# Designing a minibinder against a DUF6375 family protein

An arginine, with its long arm and charged tip, sits in a loop at the binding site of this DUF6375 family protein from Micromonosporaceae. An 87-residue minibinder was modelled against that site.

Target sequence: MKIWAGYGSEHSMNLVMIGHFATAGDAEAVEQAIEEMETVAHLEMEAGRLVVGEPSRRYPEALSNAIRALHLYSLGPTELEQFCYNVTTKRYDNTVIIRTDESDVSAYLKLLLDKGARIEVFSGHDFPEQAKSL

Starting binder: MSVKIISYEENEDEYTITFVLEDDSGTLAIVKVQEVFFDDEDNYYVDYFKFKPEGISAIVEAKILKAKTREEAKEEALKLAKEFLNQ

Folding the sequences together gives this model.
């Protein structure tokens, strides 16, 4: 799901997504959940069980297990492959910052919301000063 | 409490049903129902987003629906979305 209209090509969004959490523990839990989902999704892609561009509602077992362990049941078939995209995640205390040139990042939005983040989303093309200061 | 459905879309490739609701104040709720095959059965999950006036700030956790068919999921999701919009 696209959540904004933006610049140019599909791969030049310069997207910044910031989750502000009530506690550093919540931010850390989300950072770890992102890392877990990225690790499993990449392994399943390497194995050919997750095919980018060919979503299936029958998830590979390893991804289903990760979803169950993390309680991320609303992740859809087109969202699982987003964890294979080129996305940078960094945490600073109570804040998680996500950067990518991709426009389809709803999976990451859902992970931030799972722990109740207040979320800011913008393109660094529209707000270059704010993007630089991160 | 007057709520209108201003958009409805089913996406067969993504296994989703999406509603956009608008209340009397112009507040929008975007509601997405995701069909997922999990634990050897079809399940329906719903997410809600509320827009305006201060951007996307009112989020509801994903909820599993009791529905076992798309028609049931549509009805259940619409009911929940109207309740969410009244919050």
């Amino acid at each position: 799901m696209k959540i904004w209209a933006g610049y140019g090509s599909e791969h030049s969004m310069n997207l910044v997504m910031i989750g502000h959490f009530a506690t550093a523990g919540d931010a850390e839990a989300v950072e770890q959940a992102i890392e877990e989902m990225e690790t499993v999704a990449h392994l399943e892609m390497e194995a050919g069980r997750l095919v980018v561009g060919e979503p299936s509602r029958r998830y590979p077992e390893a991804l289903s297990n990760a979803i169950r362990a993390l309680h991320l049941y609303s992740l859809g078939p087109t969202e699982l492959e987003q964890f294979c995209y080129n996305v940078t995640t960094k945490r600073y205390d109570n804040t998680v910052i996500i950067r990518t040139d991709e426009s389809d990042v709803s999976a990451y939005l859902k992970l931030l919301l799972d722990k109740g983040a207040r979320i800011e989303v913008f393109s660094g093309h529209d707000f270059p000063e704010q993007a630089k200061s991160l | 409490m007057s709520v209108k459905i201003i958009s409805y879309e089913e996406n067969e490739d993504e296994y989703t049903i999406t509603f956009v609701l608008e209340d009397d104040s112009g507040t929008l709720a975007i509601v997405k129902v995701q069909e997922v095959f999990f634990d050897d059965e079809d399940n329906y999950y719903v997410d809600y987003f509320k827009f305006k006036p201060e951007g996307i700030s009112a989020i509801v956790e994903a909820k599993i629906l009791k529905a076992k068919t798309r028609e049931e999921a549509k009805e259940e999701a619409l009911k929940l979305a109207k309740e969410f919009l009244n919050q």

All structures and binding effects here were computed, not measured, and may be mistaken.

That arginine, target R57, initially lay against binder Y15 and F37 and formed a salt bridge with binder D42. Each mutant was compared with the baseline, the best design up to that point.

## F to L at position 38

Binder F38, in the third strand, had no consistent target contact. Introducing leucine decreased the predicted affinity. The mutant could not be placed reliably on the target, and the starting contacts did not explain why.

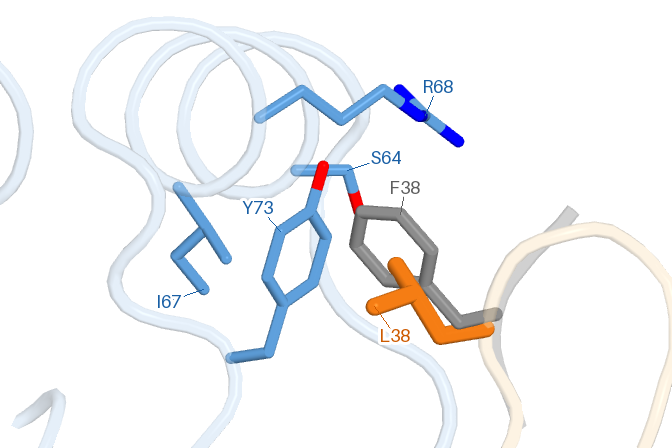
F to L at position 38 near target S64, I67, R68 and Y73, with the old side chain gray, the new one orange and target residues blue. In every panel, a dashed line is a polar contact in that particular model; a bond that most other predictions lack is treated as absent in the text.

## D to E at position 13

Binder D13, in a loop, grazed target P55. Carrying glutamate, the modelled complex appeared about as stable as the baseline. E13 also only brushed P55, so the extra methylene probably had little to act on.

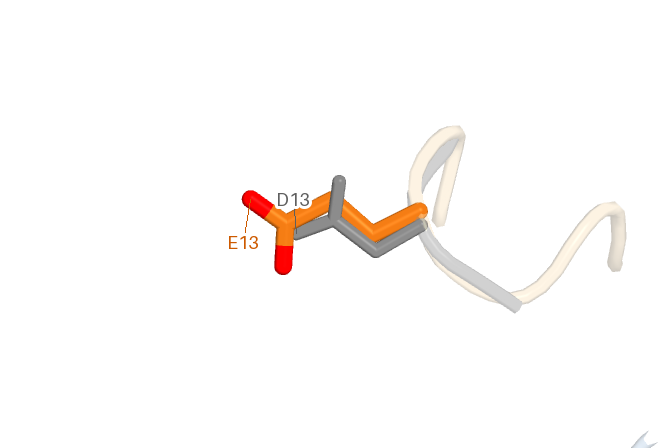
D to E at position 13, with no target residue close enough to draw.

## F to I at position 38

Binder F38, still without a regular partner, became the β-branched isoleucine. This mutant was predicted to bind less avidly than the baseline. Its placement was uncertain, and again no lost contact accounted for the result.

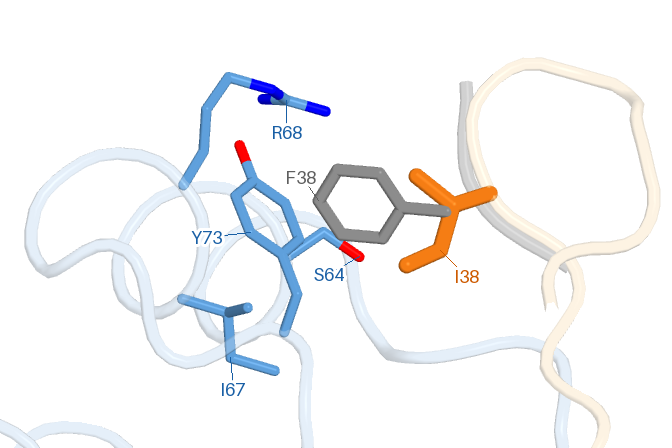
F to I at position 38 near target S64, I67, R68 and Y73.

## I to A at position 59

Binder I59, in the fifth strand, lightly touched target L113. With alanine, the computed interaction was disfavoured. No dependable binding geometry emerged; the larger side chain may have supported the binder's own sheet.

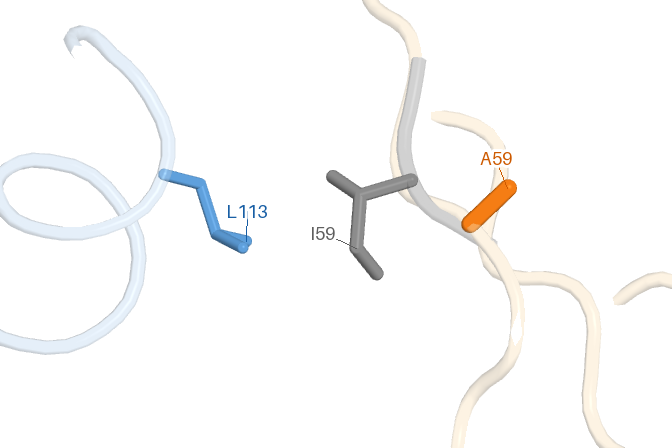
I to A at position 59 near target L113.

## Y to E at position 15

Binder Y15, in the second strand, rested against target R57. Weaker binding was computed for glutamate, and the complex was poorly defined. Although an acid complements arginine, it probably could not replace the broad surface of the ring.

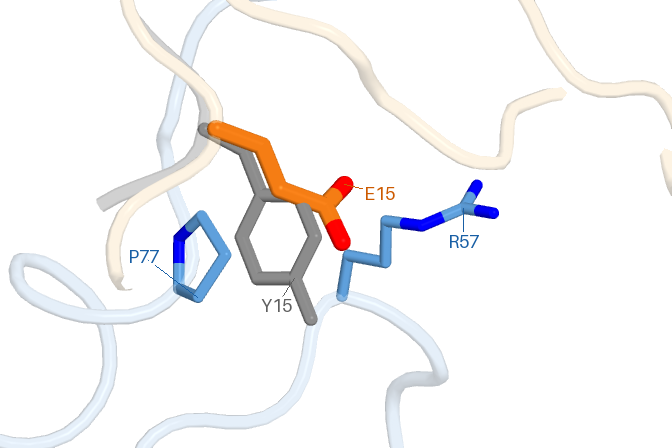
Y to E at position 15 near target R57 and P77.

## F to T at position 38 and D to A at position 47

Binder F38 lacked a settled contact, while D47, in the fourth strand, formed a salt bridge with target K110. With threonine and alanine installed, the binder was predicted to be inferior. It found no clear position on the target, and either replacement could have been responsible.

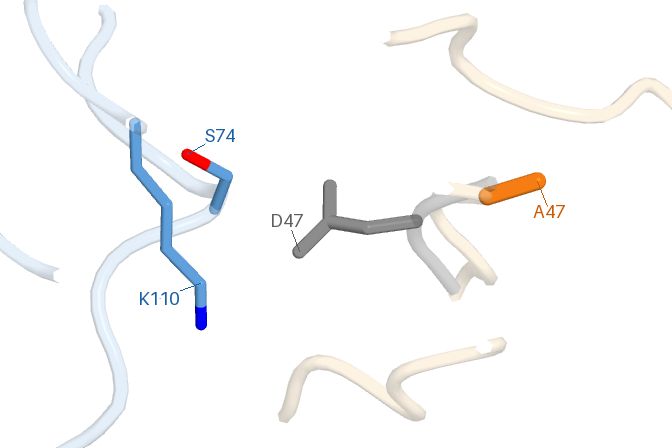
D to A at position 47 near target S74 and K110.

## D to W at position 39

Binder D39, in a loop, had no lasting target contact. Introducing tryptophan lowered the predicted affinity and left the binding mode unresolved. A bulky ring may have suited this loop less well than a small acid.

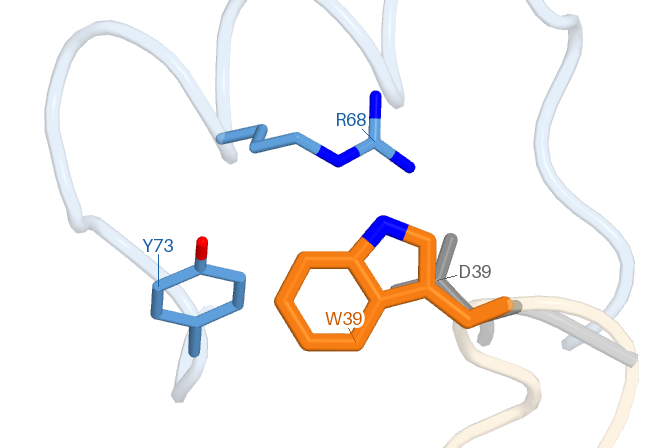
D to W at position 39 near target R68 and Y73.

## D to Q at position 39

The same uncommitted binder aspartate became glutamine, polar but neutral. The modelled complex appeared less stable than the baseline, with no trustworthy arrangement. Both replacements here removed a negative charge near target R68, a possible common cause.

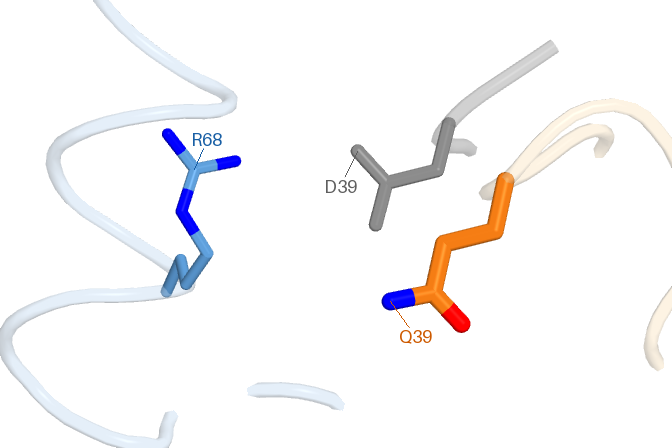
D to Q at position 39 near target R68.

## D to V at position 42 and I to P at position 59

Binder D42 paired with target R57, and binder I59 skimmed target L113. The double mutant was expected to bind less avidly, and could not be positioned with confidence. Valine cannot form a salt bridge, and proline lacks the backbone NH used in strand pairing; either might have mattered.

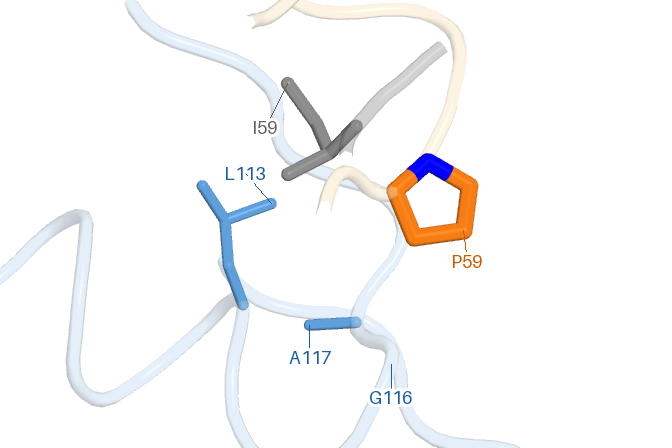
I to P at position 59 near target L113, G116 and A117.

## V to I at position 36 and D to Y at position 39

Binder V36, in the third strand, brushed target R57 and Y59, while D39 had no fixed partner. The computed interaction was disfavoured, and the fit was uncertain. This resembled the earlier losses of D39, although isoleucine's share was unknown.

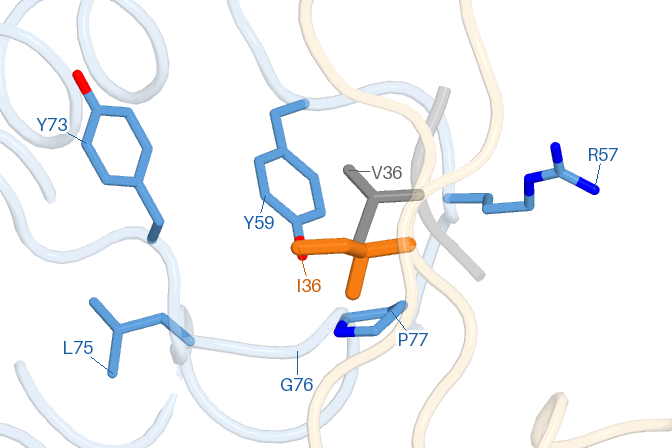
V to I at position 36 near target R57, Y59, L75 and P77.

## M to G at position 1

The binder's terminal M1 made no sustained target contact. Tighter binding was computed for glycine, and this mutant became the baseline.

G1 had no partner either, but the interface shifted. Binder Y15 gained contact with target P77, K32 hydrogen-bonded to target S106, and V36 met target L75. Binder F37 lost its backbone hydrogen bond to target R57 and its contact with R58, and binder A62 left target S74. How the terminus caused this was unclear.

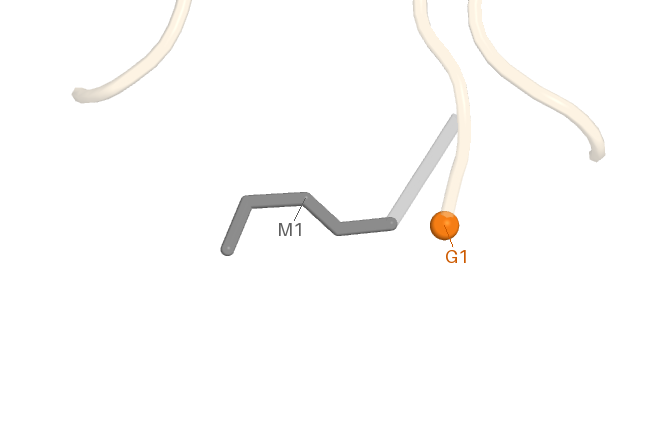
M to G at position 1, with no target residue close enough to draw.

## K to T at position 32 and F to S at position 38

In the new baseline, binder K32, in the third strand, touched target M1, hydrogen-bonded to S106 and formed a salt bridge with E79. Binder F38 lay against target Y59, S64, I67, R68 and Y73. With threonine and serine installed, the binder was predicted to be roughly equivalent, and the baseline was kept.

T32 lost its partners and S38 only grazed target Y73. Binder V36 and V60 also lost target L75 and I119, respectively. The contacts did not explain this tolerance, but it suggested that neither original side chain was indispensable here.

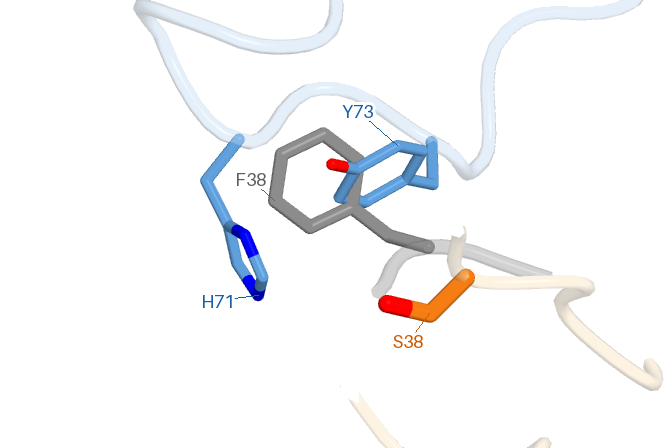
F to S at position 38 near target H71 and Y73.

## E to L at position 14 and E to R at position 61

Binder E14, in a loop, lay against target T78, and E61, in the fifth strand, just reached target L113. Introducing leucine and arginine sharply decreased the predicted affinity. No reliable complex was obtained. Removing both acids and adding a base may have been unfavourable against a site bearing arginine and lysine.

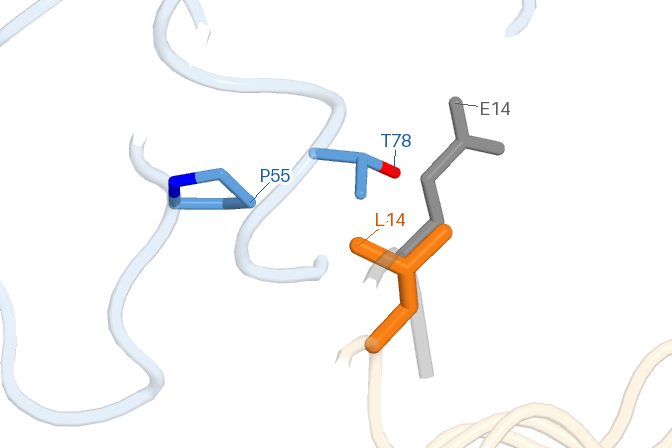
E to L at position 14 near target P55 and T78.

## E to P at position 14

Binder E14, beside target T78, was now replaced alone. Carrying proline, the modelled complex appeared far less stable, with an ill-defined geometry. Both mutants at this position suggested a role for glutamate, though proline could also have distorted the loop.

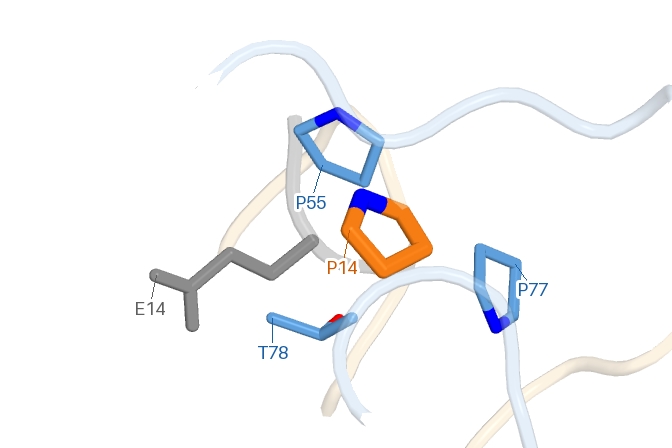
E to P at position 14 near target P55, P77 and T78.

## A to L at position 62

Binder A62, in the fifth strand, made only slight contact with target L113. The leucine mutant was predicted to bind more avidly and became the baseline.

L62 reached target S74 and K110, probably filling space that alanine left open; a lysine's aliphatic stem can make a good partner for leucine. The gain came despite binder V36 losing target L75 and binder F37 losing target P77.

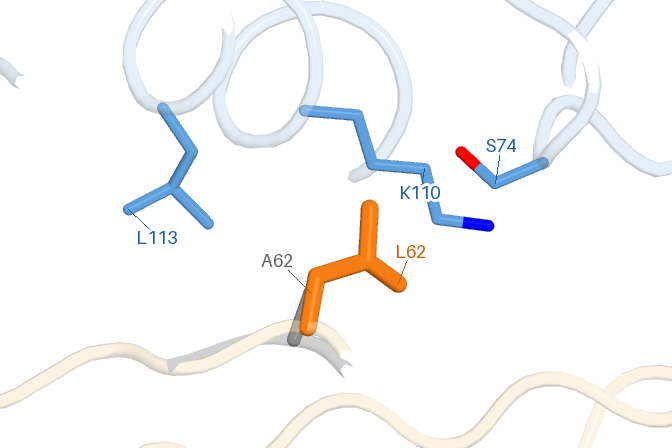
A to L at position 62 near target S74, K110 and L113.

## F to L at position 38 and D to L at position 47

Binder F38 still covered target Y59, S64, I67, R68 and Y73, whereas D47 now only grazed target K110. With both leucines, the computed interaction was strongly favoured, and both were carried forward.

L38 kept target Y59, S64 and Y73, while L47 settled against S106 and L109 on a target helix. Binder Q34 gained a hydrogen bond to target T78, and V36 and F37 recovered target L75 and P77. Exchanging an underused charge for nonpolar packing plausibly helped, but neither replacement was tested alone on this baseline. Leucine at position 38 had fared worse in the starting design, so its effect may have depended on context.

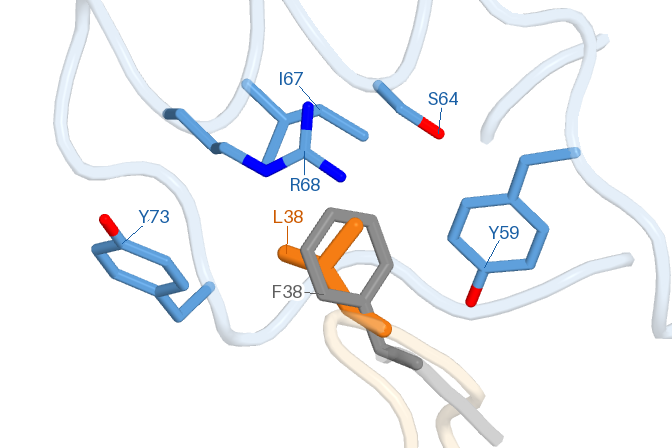
F to L at position 38 near target Y59, S64, I67, R68 and Y73.

## Y to E at position 15 and S to I at position 57

Binder Y15 lay against target R57 and P77. Binder S57, in a loop, touched target E120 and hydrogen-bonded to the backbone of V121. Much weaker binding was computed for the double mutant, so the baseline stood.

E15 formed a salt bridge with target R57 but lost P77. I57 contacted target W4 and V121, with a backbone hydrogen bond to the latter. Binder F37 lost target R57 and P77, and L38 lost target S64. Losing the tyrosine ring probably contributed, as it had alone, but isoleucine's effect could not be separated.

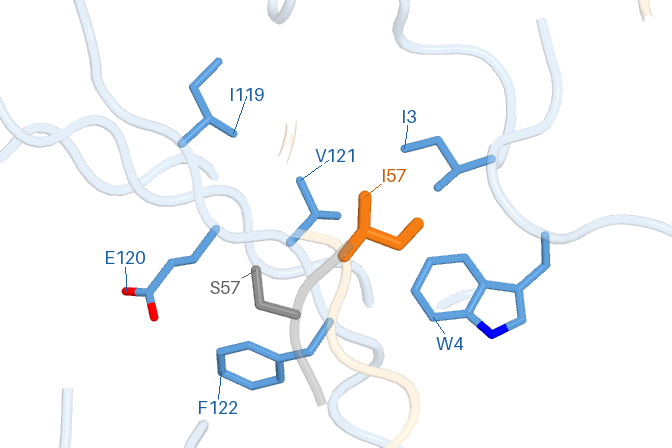
S to I at position 57 near target W4, E120 and V121.

## The resulting design

The best design carried M to G at position 1, F to L at position 38, D to L at position 47 and A to L at position 62. Its predicted binding was far better than the starting design's, and its interface was modelled with confidence.

Final binder: GSVKIISYEENEDEYTITFVLEDDSGTLAIVKVQEVFLDDEDNYYVLYFKFKPEGISAIVELKILKAKTREEAKEEALKLAKEFLNQ

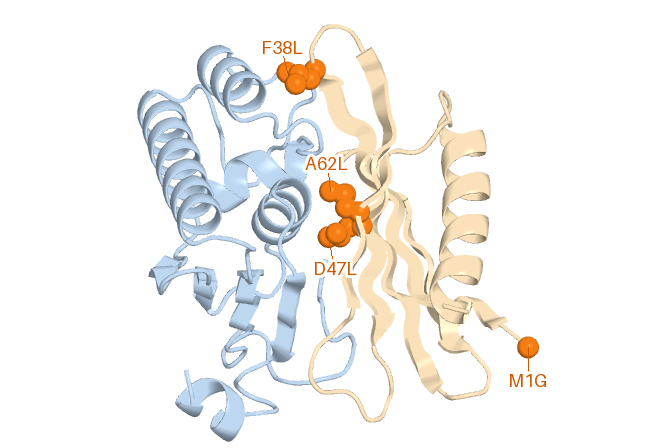
The whole final complex, with the target pale blue, the binder pale orange and the side chains that differ from the start as orange spheres.

## What this target wants

The predictions favoured nonpolar packing along the target helix bearing S106, L109, K110 and L113, supplied by leucines at binder positions 47 and 62. Around target R57 and P77, they favoured aromatic rings, binder Y15 and F37. Position 38 faced target Y59 and Y73 and accepted leucine in the later background.

Untested parts of the modelled interface included binder F49 and F51 against target W4, and binder A58 pairing its backbone with target V121. Glycine was preferred to methionine at the binder's first position, for reasons the contacts left open.

The predictions also favoured keeping binder E14 beside target T78, I59 in its strand, and D39, which ultimately formed a salt bridge with target R68. They argued against proline at position 14, neutral or bulky replacements at position 39, and trading the ring of Y15 for an acid, even one able to pair with the target's arginine.